Researcher: The target is a superfamily II DNA or RNA helicase from Bacteroidota, possibly a single domain.

Target sequence: MSDFSDWEVIDTYSTRQAVEDGFLVRVDQKISKEAGIKYPVYLTRAVWDKYVELPKDFGGVQDLDGRLWDVLFMFMFAARSCDSSTLMYKLNVVLADKGDWEPNEEVDPDLDHNRTIRLVTLKSVIQAQDFDDPSPAIFIMKPSED

Starting minibinder: SKKFRRSDVWSLYPPEMRALRREFSRLIKGGTPEEVKEVIEKIIKLAAKNIKEYAEEYEKTDDPDEKEYLFLKIKFAAKLLKEFLKERERRQ

In silico complex, binder last:
Amino acid sequence: MSDFSDWEVIDTYSTRQAVEDGFLVRVDQKISKEAGIKYPVYLTRAVWDKYVELPKDFGGVQDLDGRLWDVLFMFMFAARSCDSSTLMYKLNVVLADKGDWEPNEEVDPDLDHNRTIRLVTLKSVIQAQDFDDPSPAIFIMKPSED
Amino acid sequence: SKKFRRSDVWSLYPPEMRALRREFSRLIKGGTPEEVKEVIEKIIKLAAKNIKEYAEEYEKTDDPDEKEYLFLKIKFAAKLLKEFLKERERRQ
């Protein structure tokens, strides 16, 4: 709808191929339905690897299903009051303090002075699921990703 | 290394709270305004109750790892409480 970059990406590389190559992760619909999302959801590899997949040394209080559910729930919560195809939203993620802070991550002044809980901003885009499938799907990525 | 049980992550949002959040998700799409307000009140009430209970347990335990987990539970419950207090204000 709004710019030629989106059109060029769709023309060059399909959602199905991106999933097969590992650049996107398709979310299990049982979990997204629990969070109140009726459309298919895809996460970028970057989002999955840092905010869903558990760190190797992690002995914290989150598991993979719980982290995934929070990514989805907080999207649904933010989307309840927004009708834009692009939405920025925030969630708290427990991460190890390894000095690997990214621009979309900040200290939540209400929660964490020890830097293990990060306030993370994600971007969601609602668009056609694929070239040959006009039904809507949700793509969740870091704000710097296209 | 300790294996992290699924129920331990769900304890940042314990089963009763998870059920209410699921209900909120359902009601925001198809419920009446009164039904949505009611589930918001239940979430606020439960978050406050959980904070109290976690704080009591925190004072009873001497295990520093358990204290850390309880402190994280309090932080998450307080954040949830804050967000649903804002949501209540938005709706009146």

All structures and binding effects discussed here are computed, and none is measured.

What happens when the binder takes V9Y and K75R?

Modeller: The design scores below the start, which remains the template. Binder loop residue V9 has no steady contact beforehand, and K75 in helix 3 rests against target L111. The variant cannot be placed reliably, so contacts don't explain the loss.

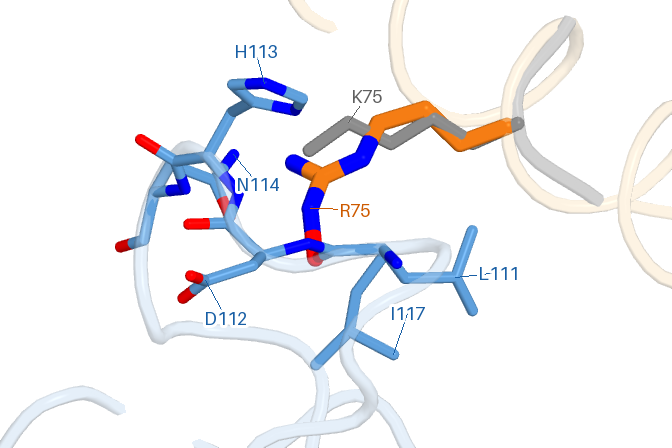
K75R near target L111, N114 and I117, with the old side chain gray, the new one orange and target residues blue. Throughout, dashed lines are the polar contacts of just the one model drawn; a bond that most other predictions lack is treated as absent in the text.

Researcher: And R21L, in helix 1?

Modeller: It is predicted to improve binding greatly and becomes the template. Arginine lies against target W69 and F73 and forms a salt bridge with D70; leucine keeps F73 in a shifted pose. This aromatic patch probably suits a nonpolar side chain better than a charged one.

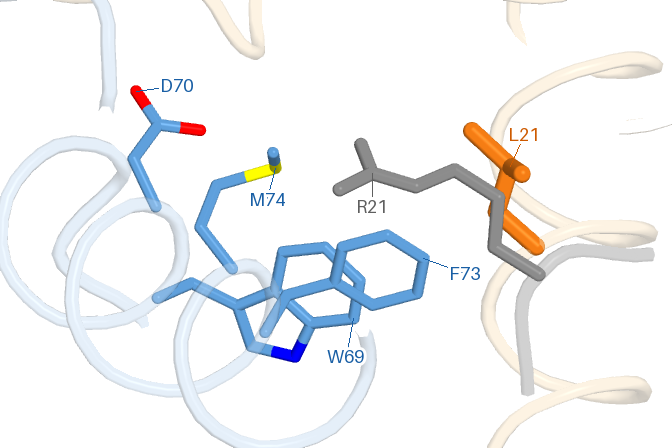
R21L beside target W69, D70 and F73.

Researcher: What about R22Q with R90A?

Modeller: They come out far behind in the prediction. In helix 1, R22 only grazes target E34, L64 and W69, while glutamine settles against W69. In helix 3, alanine removes a like charge near target R80. Both sound helpful, but the binder shifts and its loop loses contacts with target G66 and R67, which may outweigh them.

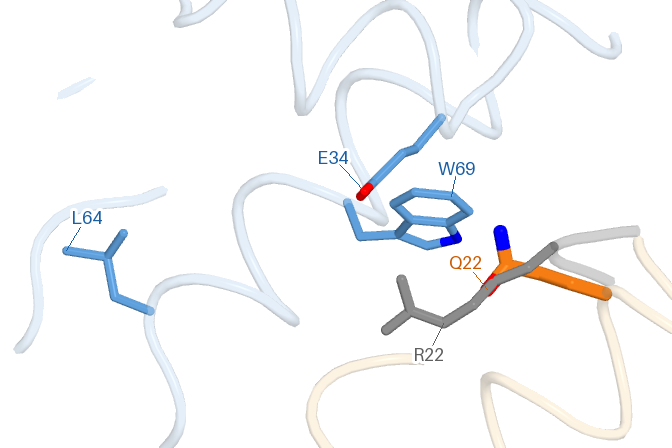
R22Q with target E34, L64 and W69.

Researcher: How does E83V in helix 3 fare?

Modeller: It is predicted to be deleterious. Both side chains touch target F77, so the cause is unclear, although valine's branching near the backbone generally suits helices poorly.

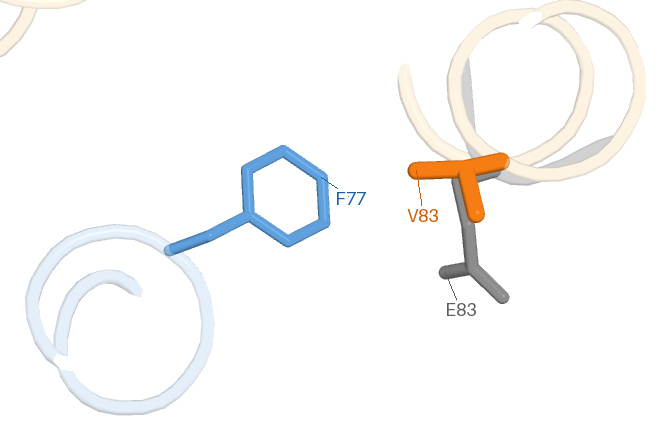
E83V beside target F77.

Researcher: And L21V with E83D?

Modeller: That design scores far below the template and has no dependable pose. Both mutations shorten side chains that meet target aromatics, F73 for binder L21 and F77 for E83. Lost reach is plausible, but neither mutation is isolated.

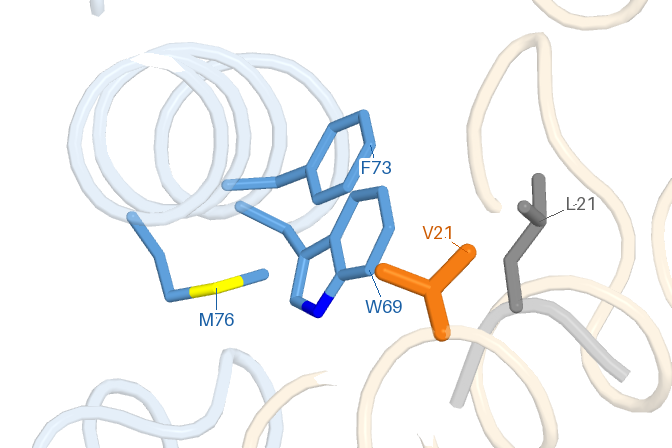
L21V near target W69, F73 and M76.

Researcher: What do D8S and K79R do?

Modeller: Together they are predicted to impair binding severely. Binder loop residue D8 lies against target G66 and R67, whereas serine, in a shifted pose, just brushes V61. In helix 3, K79 forms salt bridges with target D108 and D110; arginine keeps D108 but trades D110 for a hydrogen bond to N92.

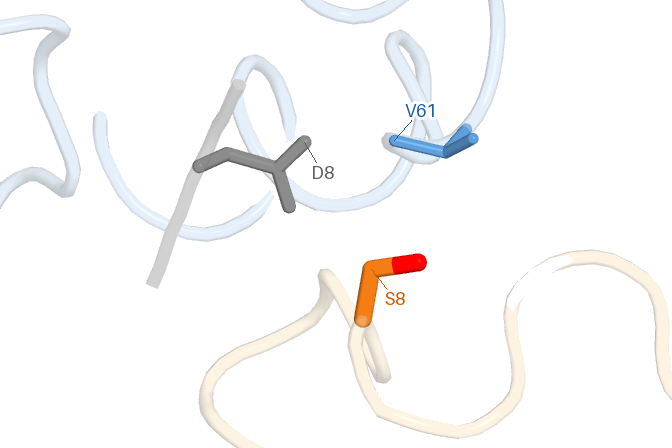
D8S near target V61, with the old binder laid onto the new pose.

Researcher: And D8S paired with S25T?

Modeller: This pair comes out ahead in the prediction, and both join the template. Binder S8 keeps target G66 and R67 without placing a negative charge near D70. In helix 1, S25 touches target A35; threonine also hydrogen-bonds to that backbone and reaches F73 and M76. Either could help, and K79R now looks the likelier cause of the previous loss.

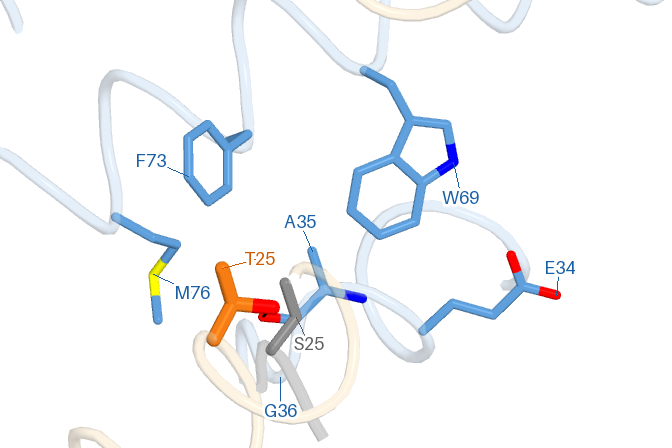
S25T among target A35, F73 and M76.

Researcher: What about F24V and I28D, both in helix 1?

Modeller: They score far below the template, with no reliable placement. Binder F24 rests on target F77 and I28 on R80. Shrinking one and charging the other probably removes useful nonpolar surface, even though aspartate could in principle pair with arginine.

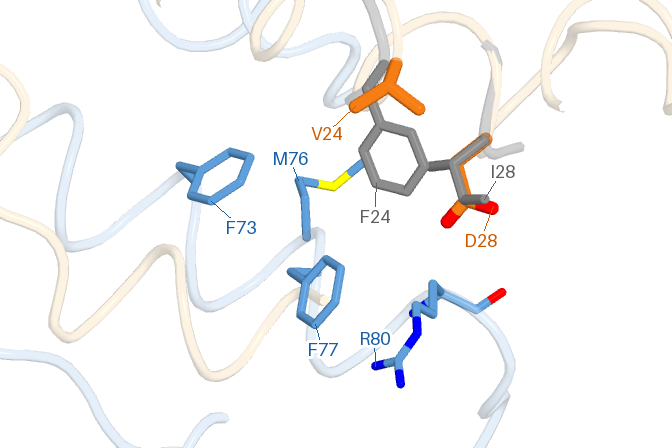
F24V and I28D near target F77 and R80, with the variant laid onto the earlier pose.

Researcher: And V9K in the loop?

Modeller: It is predicted to be strongly deleterious. In this template, V9 touches target N92 and its backbone hydrogen-bonds to D70. Lysine merely skims target D63, and the binder moves, losing contacts from its S7 and S8. A long, charged side chain seems to unseat the loop.

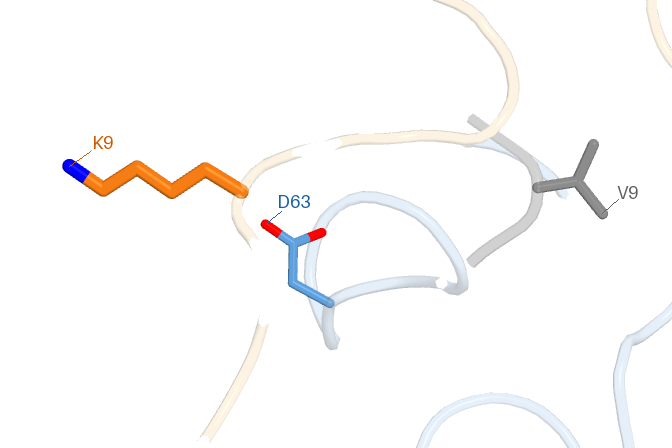
V9K near target D63, with the old binder laid onto the new pose.

Researcher: What does W10Y do next door?

Modeller: It falls far behind in the prediction. Tyrosine preserves the contacts with target G66 and W69 and the backbone hydrogen bond to D70, but misses F73. Tryptophan's larger ring system probably fills this site better.

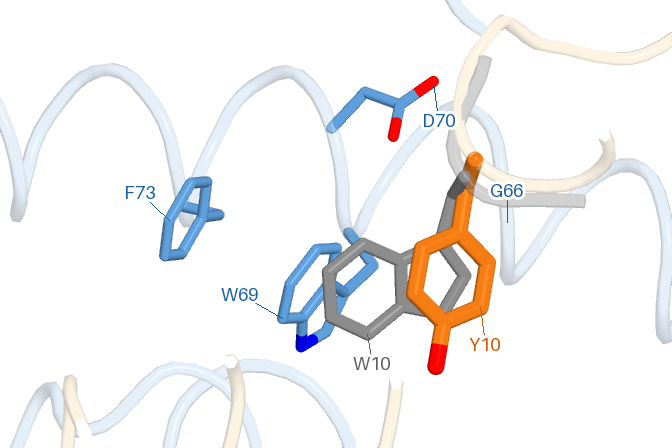
W10Y with target G66, W69, D70 and F73.

Researcher: And F4R, earlier in the loop?

Modeller: It scores far below the template. Phenylalanine lies against target D57 and F58, while arginine finds no lasting partner. The pose shifts and binder S7 loses target F58 and R67, suggesting that the ring helps hold the loop in place.

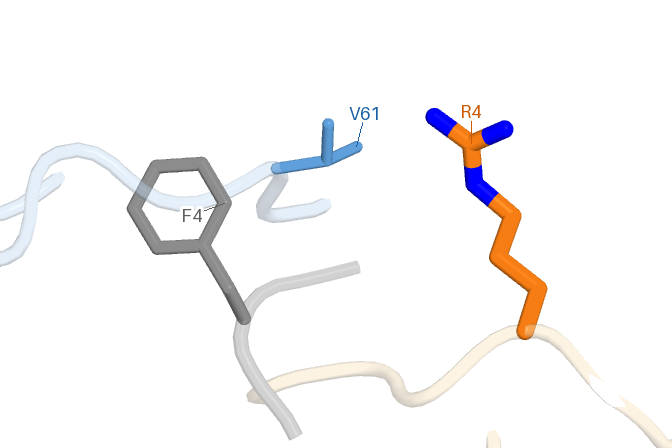
F4R near target V61, with the old binder laid onto the new pose.

Researcher: How about K29Q with E83M?

Modeller: The pair is predicted to be beneficial, and both are carried forward. In helix 1, K29 hydrogen-bonds to the backbone of target A79; glutamine instead bonds to that of K33 and touches G36 and K38. Methionine keeps glutamate's contact with target F77 and adds M74, a plausible nonpolar match. Binder K2 and R5 also gain contacts while others are lost, so the credit can't be assigned.

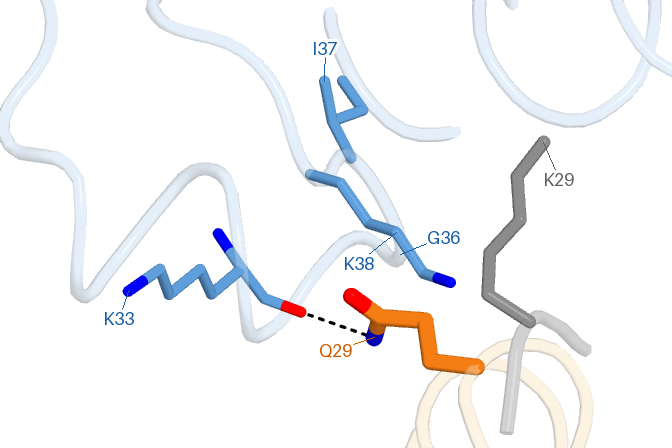
K29Q near target K33, G36 and K38, with the old binder laid onto the new pose.

Researcher: What happens with W10G?

Modeller: It is predicted to impair binding. Tryptophan covers target G66 and W69 and bonds through its backbone to D70, whereas glycine makes only glancing contact. The pose shifts, and binder S11 and L12 take up hydrogen bonds to target D70, perhaps compensating in part.

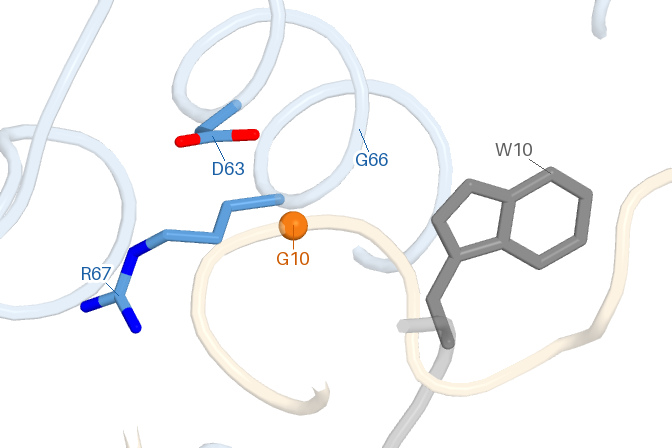
W10G near target D63, G66 and R67, with the old binder laid onto the new pose.

Researcher: And F24M?

Modeller: It is predicted to be neutral, so the template stays. Methionine gives up phenylalanine's contacts with target M76 and F77, but binder W10 and L21 regain target F73, which may offset that.

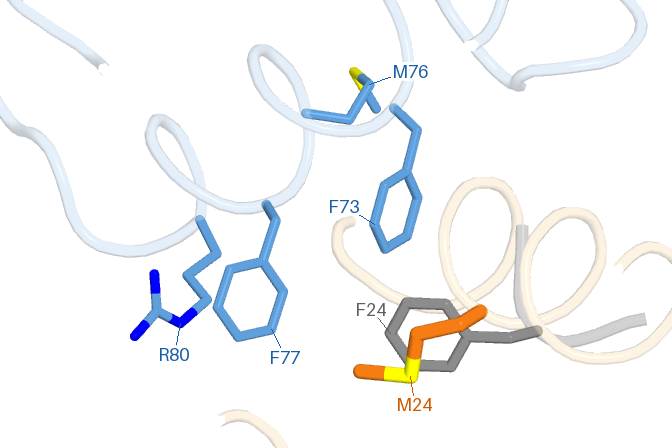
F24M near target F73, M76 and F77.

Researcher: What about W10M with F76W?

Modeller: The prediction puts them far behind. Methionine leaves tryptophan's site around target G66, W69 and D70 for D63. In helix 3, W76 keeps phenylalanine's contacts with target N92 and I117, swaps L111 for V94 and hydrogen-bonds to D70. The binder shifts and its K2 and R5 lose contacts; either mutation could be responsible.

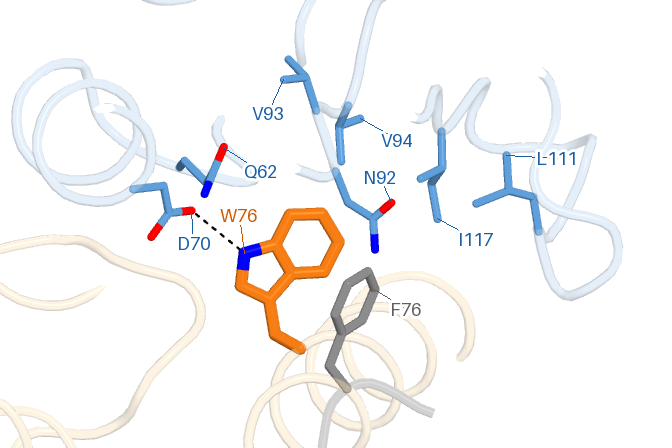
F76W among target D70, N92, V94 and I117.

Researcher: And S8N with Q29Y?

Modeller: This design scores below the template. Asparagine stays against target G66 and R67 but loses serine's hydrogen bond to D63. Tyrosine touches target I37 and K38 but lacks glutamine's bond to the K33 backbone. Either lost bond may matter.

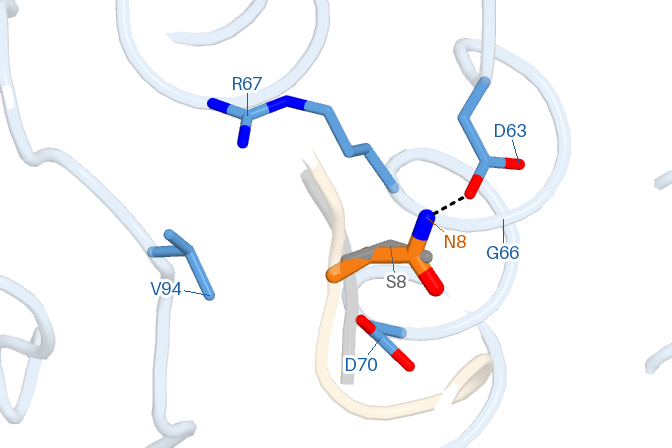
S8N near target D63, G66 and R67.

Researcher: Which design is best overall?

Modeller: The one carrying D8S, R21L, S25T, K29Q and E83M. It scores far above the start, and its interface is predicted with confidence.

Its sequence: SKKFRRSSVWSLYPPEMRALLREFTRLIQGGTPEEVKEVIEKIIKLAAKNIKEYAEEYEKTDDPDEKEYLFLKIKFAAKLLKMFLKERERRQ

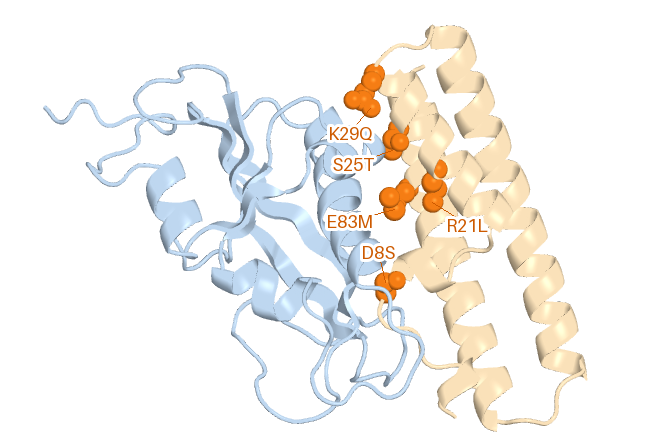
The final complex, with the target pale blue, the binder pale orange and side chains that differ from the start as orange spheres.

Researcher: What does this target want from a binder?

Modeller: The predictions favor nonpolar side chains along the target helix bearing W69, F73, M74 and F77. The clearest cases are binder leucine at 21 and tryptophan at 10. Methionine at 83 fits the pattern, and position 24 accepts phenylalanine or methionine.

They also favor a closely seated binder loop, with phenylalanine at 4, serine at 8, valine at 9 and backbone hydrogen bonds from 9 and 10 to target D70. Binder T25 and Q29 hydrogen-bond to the target backbone at E34 and K33, binder F76 covers target L111 and I117, and binder K79 pairs with target D108 and D110. Support for S8, T25, Q29, F76, K79 and M83 comes only from paired mutations, so it is less certain.

The predictions argue against arginine at binder positions 4 and 21, lysine at 9, smaller residues at 10 and valine at 83. More tentatively, they disfavor valine at 21 or 24, aspartate at 28 and arginine at 79.